Side-chain changes in a minibinder against a DUF2007 domain-containing protein

The target is a DUF2007 domain-containing protein from Pseudomonadota.

Target sequence: MRTVYEASNSIEAHILQGFLMQEGIATQVVGAYLQGGMGELPAQGFVRLLVGEDDYERARAAIARWEAASPLP

Starting binder sequence: MSEKLKKIISKAEEFLKELVPSNKKLSEALEEHKEYVIKLFEEEGEDDEESKKQVVYLFQKTLINQYEKYKEKNN

Predicted structure:
Amino acid sequence: MRTVYEASNSIEAHILQGFLMQEGIATQVVGAYLQGGMGELPAQGFVRLLVGEDDYERARAAIARWEAASPLP
Amino acid sequence: MSEKLKKIISKAEEFLKELVPSNKKLSEALEEHKEYVIKLFEEEGEDDEESKKQVVYLFQKTLINQYEKYKEKNN
């Protein structure tokens, strides 16, 4: 498993995880569990998205398209 | 992340999956999804405005991407 994205919070991580899963990319969220369970770093740590090595490039491309999307005014 | 937020995100994702294959215009789908998310926050009693804004915004990004993908596949 390899880190493909560092999310600023759990909401972003889970929504992006859902997007990648819809792209057919198995994605794991790390940090949201540890941060929530420990309580000492709730807002300081990043939540990470992990994918398999074989999916890394495909996941990075999908994330780039997702980041470039802008809601219409 | 709270159980309320997990439930809201799960339901919003399911609605997004229904909208993408619809014949609705993207602008209409974006507005309907936004209104649904706001309704979900109200139903769960989640009044964090920052979380609501973030969920609305990030799902709109996702919806735009899925609409583009769906249109390309079916055109």

Every structure and every judgment of binding here comes from computation, not from experiment.

The first design changes the starting binder by L16K and E68Q, and computed binding goes down. In the binder's helix 1, L16 only grazes target Q22, whereas lysine hydrogen bonds to it. Position 68, in helix 3, has no lasting contact either way. Binder K69 now lies close to target R65, and repulsion between these positive charges may offset the new bond. The starting sequence remains the baseline, the best design so far.

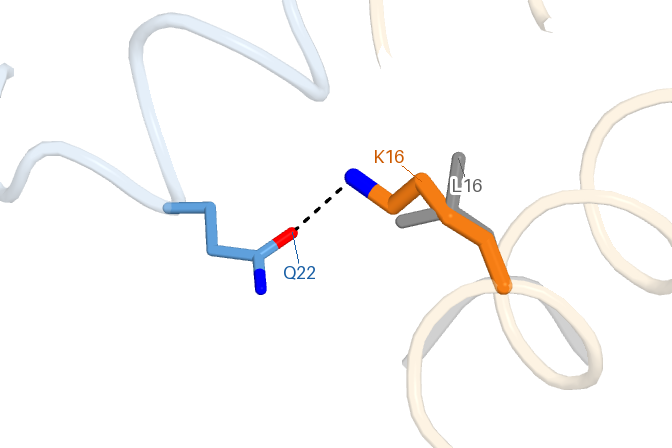
Binder change L16K beside target Q22, with the old side chain gray, the new one orange and the target residue blue. In every panel, a dashed line is a polar contact in that particular model; the text goes by what most predictions agree on, which may be fewer bonds.

With Y57S and Q66I, both in helix 3, computed binding goes down sharply. In the baseline, binder Y57 rests against target P71, while binder Q66 lies against target F19 and hydrogen bonds to target Q22. Losing the aromatic ring or the bonding amide could matter, but the altered binder cannot be placed reliably, so its contacts are unknown. Neither change is kept.

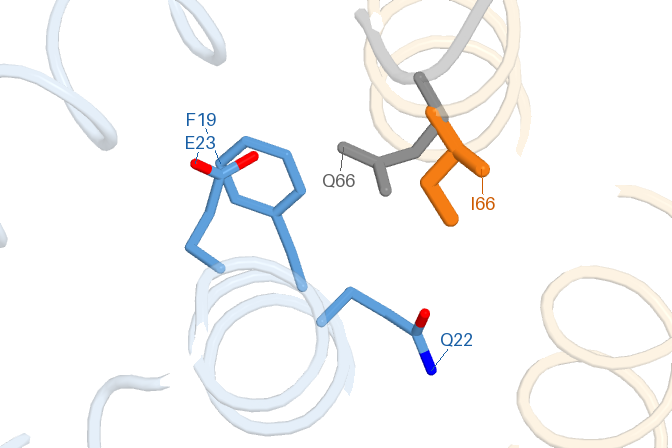
Binder change Q66I with target F19, Q22 and E23.

Pairing L30Q with K61A leaves computed binding about the same. Binder position 30, in helix 2, makes no stable contact before or after. In helix 3, K61 hydrogen bonds to the target backbone at W66, E67 and A69. Alanine gives up those bonds but fits against target W66, A69 and S70. Binder Q66 also slips off target F19 and gains a hydrogen bond to target E23. The lysine's bonds thus seem dispensable or compensated here. The baseline stays as it is.

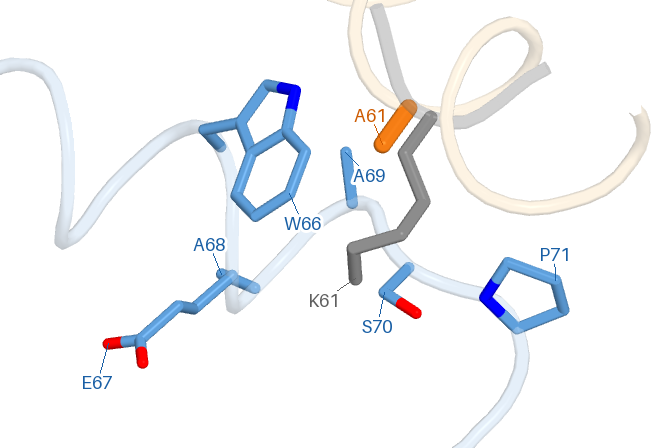
Binder change K61A with the target stretch from W66 to P71.

Next come I9L and E68Y, and computed binding goes up. Binder I9, in helix 1, touches target I11 and I15, while leucine touches only I15. Binder Y68, like the glutamate before it, has no regular partner on the target. The contacts do not explain the gain, although leucine generally suits a helix better than isoleucine, which branches close to the backbone. Both changes enter the baseline.

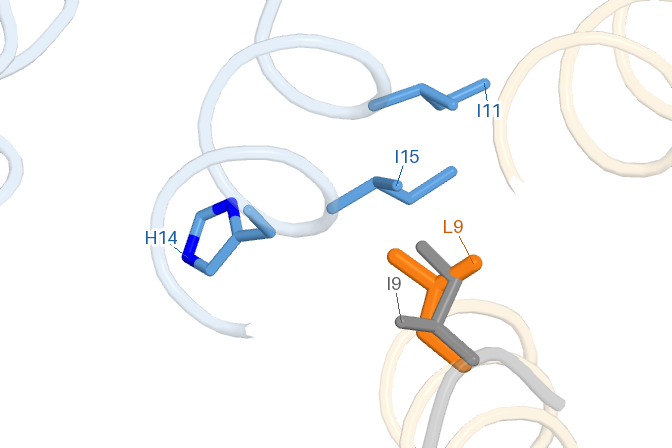
Binder change I9L with target I11, H14 and I15.

When L9A and K17E are made in helix 1, computed binding goes down by a wide margin. Alanine loses the leucine's contact with target I15, and glutamate only brushes target Q22, where lysine had rested. Binder V55 also loses touch with target I11. Thinner packing over these hydrophobic isoleucines is a plausible cause, though the effect of K17E cannot be separated from it. Both changes are dropped.

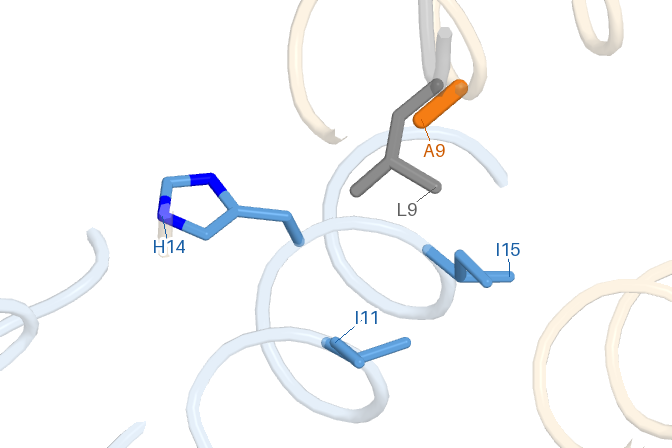
Binder change L9A with target I11, H14 and I15.

E13Q and Q60F together send computed binding down. In helix 1, glutamine keeps the hydrogen bond that binder E13 makes to target Q22 and adds contact with target G18. In helix 3, phenylalanine meets target P71 just as binder Q60 does. Other contacts appear too, but binder N65 loses its hydrogen bond to the backbone of target R65. That loss or the missing negative charge may outweigh the additions, and the baseline holds.

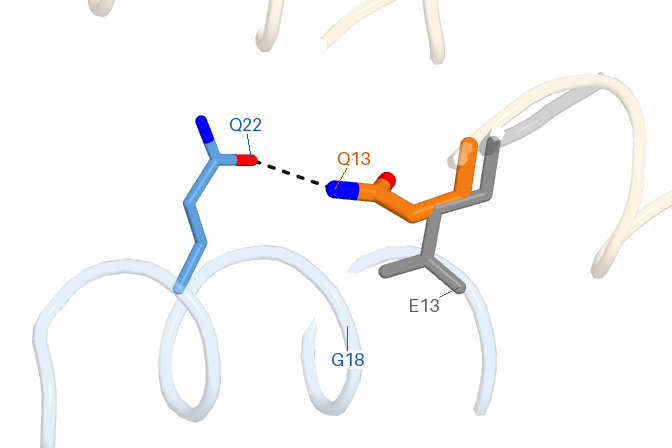
Binder change E13Q with target G18 and Q22.

For the design with K17H and S51V, computed binding goes down. Histidine stays against target Q22 and adds a hydrogen bond to it. In helix 3, valine settles onto target I11, which the serine hardly reaches, but binder V55 loses its own contact with that residue. One valine may simply displace the other, yet the contacts give no clear reason for the decline. Neither change is retained.

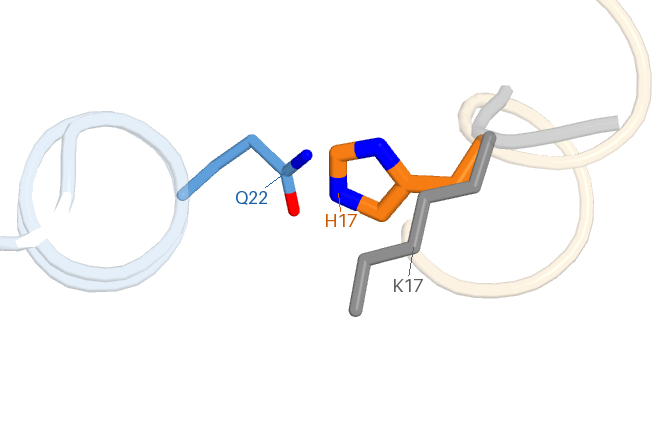
Binder change K17H with target Q22.

Combining Y57I and T62M in helix 3 takes computed binding far down. Isoleucine lacks the tyrosine's contact with target P71. Binder T62 sits against target F19 and hydrogen bonds to target W66, whereas methionine reaches target I15 and F19 without that bond. Binder V55 also leaves target I11. This partly aromatic site may prefer a small side chain with a hydroxyl group, though either change could be responsible. The pair is discarded.

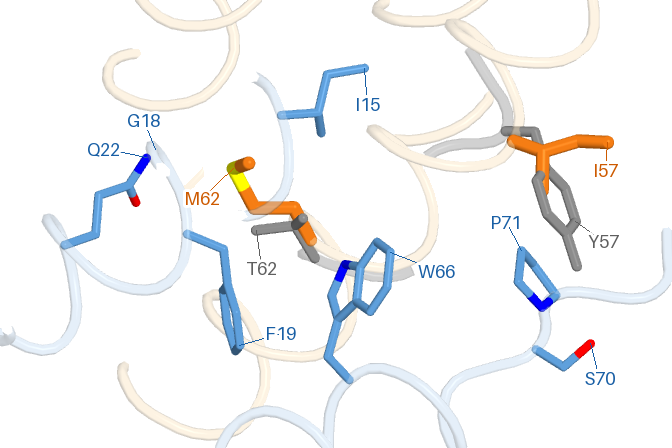
Binder changes T62M and Y57I with target residues including I15, F19, W66 and P71.

With E46I in a binder loop and E72A in helix 3, computed binding goes up. Neither position makes sustained contact with the target before or after, so the contacts offer no explanation. Removing two negative charges might alter the binder's own fold or its longer-range electrostatics with the target. Both changes join I9L and E68Y in the baseline.

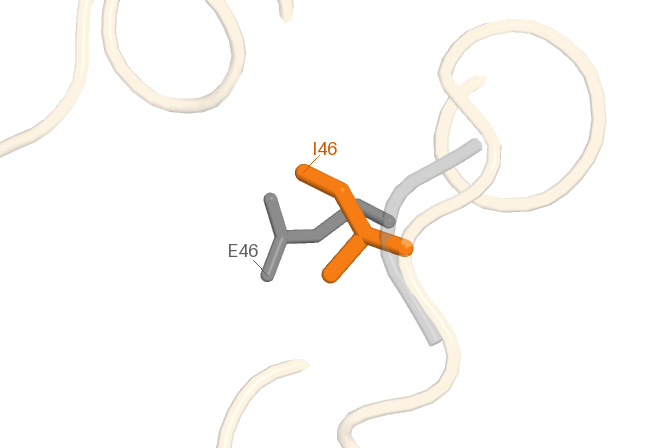
Binder change E46I, with no target residue near enough to be drawn.

The next design carries K17L and Y57R, and its computed binding goes up. Leucine lies against target Q22 as lysine did, but without a charge. Arginine gives up the tyrosine's contact with target P71, suggesting that this contact is not essential and casting more suspicion on Q66I and T62M in the earlier pairs. Meanwhile, binder I64 gains contact with target S70, and binder Q66 hydrogen bonds to target E23. These adjustments may account for the gain, but neither change can be credited alone. Both are carried forward.

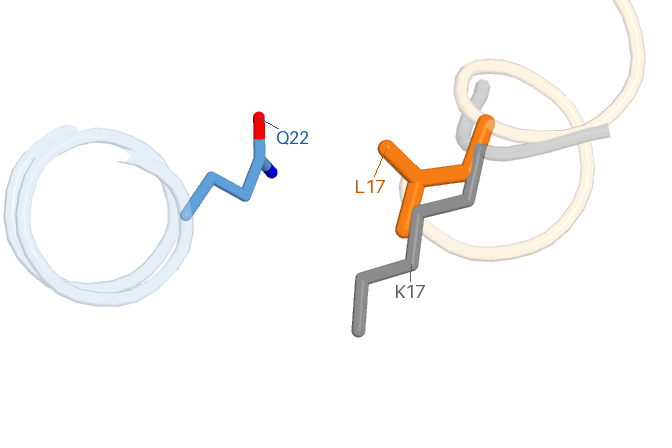
Binder change K17L with target Q22.

After E13Q and K61M, computed binding goes down. This time binder Q13 only skims target G18 and Q22, and the hydrogen bonds to Q22 from binder positions 13 and 66 disappear. Methionine lies along target W66, E67 and A69 but cannot reproduce the lysine's bonds to the backbone. Since the K61A design tolerates a similar loss, the disruption around target Q22 seems the likelier cause. The baseline is unchanged.

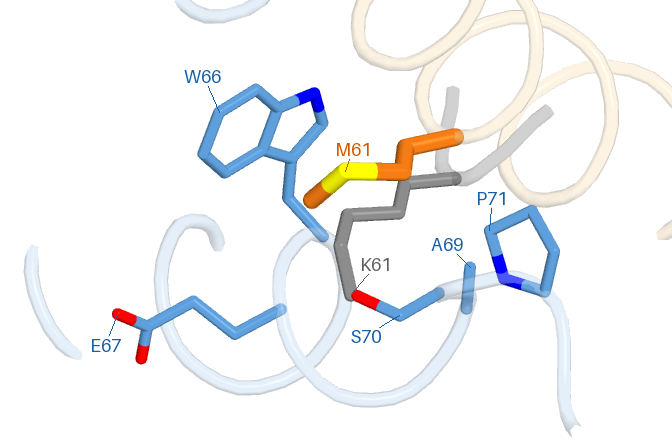
Binder change K61M with target W66, E67, A69, S70 and P71.

L9N with Q66I brings computed binding down. Asparagine at binder position 9 still touches target I15, but sets a polar amide against a hydrophobic side chain. Isoleucine at binder position 66 contacts target F19 and Q22 but cannot hydrogen bond to target Q22 or E23, and binder E13 loses its bond to Q22 as well. Each change plausibly mismatches its surroundings, and neither is adopted.

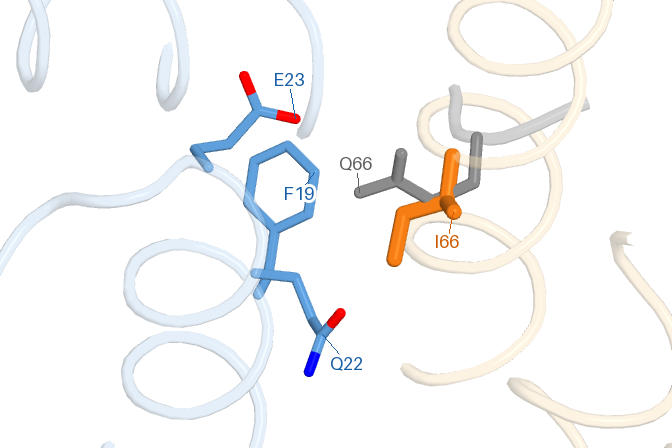
Binder change Q66I shown with target F19, Q22 and E23.

When helix 3 receives Q60M and K61H, computed binding goes down steeply. In the baseline, binder Q60 meets target P71, while binder K61 rests on target W66 and A69 and bonds to the target backbone at E67 and A69. A rigid histidine ring might fit poorly where flexible lysine or small alanine is accommodated, but no dependable model of the complex emerges to check this. Both changes are set aside.

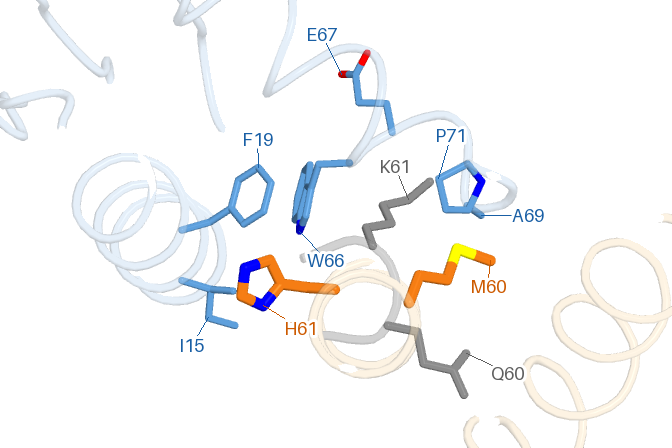
Binder changes K61H and Q60M with target residues including W66, E67, A69 and P71.

Q54E and T62I, also in helix 3, drive computed binding far down. Binder Q54 hydrogen bonds to target N9 and leans on target I11. Glutamate hardly engages either and brings a negative charge near target E12. Isoleucine contacts target I15, F19 and W66 but lacks the threonine's hydrogen bond, and binder N65 comes away from target R65. As with T62M, extra hydrophobic bulk may be a poor trade for the hydroxyl, although Q54E could contribute. The baseline stands.

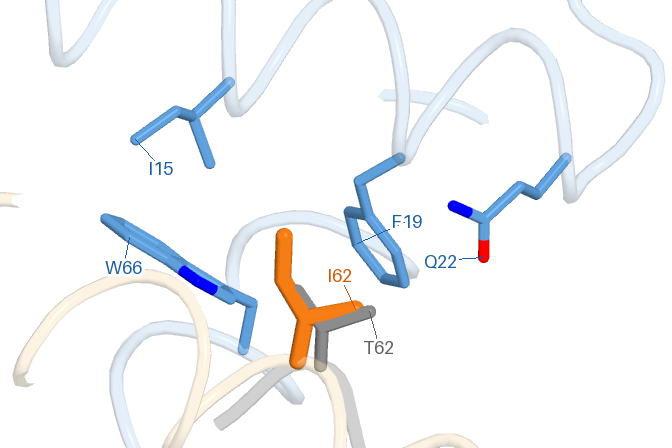
Binder change T62I with target I15, F19, Q22 and W66.

In the design with M1T and I64D, computed binding goes down. M1, in the binder's N-terminal loop, covers target I11 and H14, and threonine holds on to neither. In helix 3, aspartate keeps the isoleucine's contacts with target A69 and P71 but loses target S70. Both the reduced packing and a charge placed against nonpolar residues could be costly. Neither change is kept.

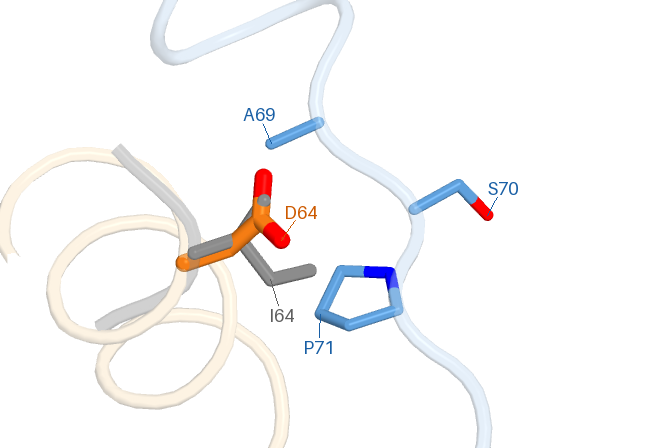
Binder change I64D with target A69, S70 and P71.

With Q54M and F59M in helix 3, computed binding is essentially unchanged. Binder M54 loses the hydrogen bond to target N9 but stays against both N9 and I11, and binder M59 takes over the phenylalanine's contact with target I15. Preserved packing seems sufficient at these positions, but it brings no gain, so the baseline is retained.

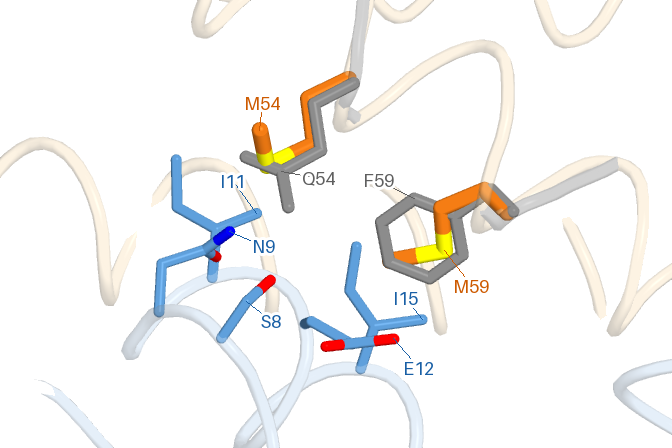
Binder changes Q54M and F59M with target S8, N9, I11, E12 and I15.

The best design overall carries I9L, K17L, E46I, Y57R, E68Y and E72A. Its computed binding is far above that of the starting binder, and its interface is predicted with confidence.

Final binder sequence: MSEKLKKILSKAEEFLLELVPSNKKLSEALEEHKEYVIKLFEEEGIDDEESKKQVVRLFQKTLINQYYKYKAKNN

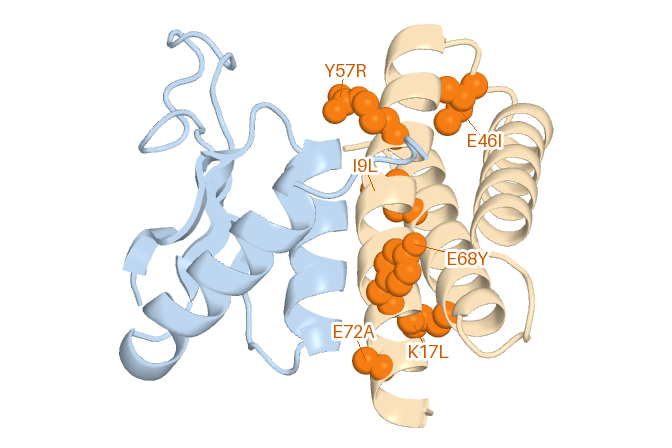
The whole final complex, with the target pale blue, the binder pale orange and the side chains that differ from the start as orange spheres.

Against this target, the predictions favor a hydrophobic center with polar contacts around it, supplied mainly by binder helices 1 and 3. Because the changes come in pairs, preferences at single positions remain inferences. Binder M1, L5, L9, V55, L58 and F59 cover the target surface around I11 and I15, where sizeable nonpolar side chains appear best. Binder L17 suits target Q22, and a nonpolar residue at binder position 64 suits the target loop from A69 to P71.

The favored polar residues on the binder are a small, hydrogen-bonding T62 for target W66, E13 and Q66 for target Q22, Q66 and a positively charged K69 for target E23, and N65 for the backbone of target R65. There is some latitude elsewhere on the binder: methionines are tolerated at 54 and 59, alanine is tolerated at 61, and position 57 need not touch the target. The predictions argue against shrinking binder position 9 or making it polar, replacing E13 with glutamine, putting hydrophobic side chains at 62 or 66, placing histidine at 61, and introducing negative charge at 17, 54 or 64.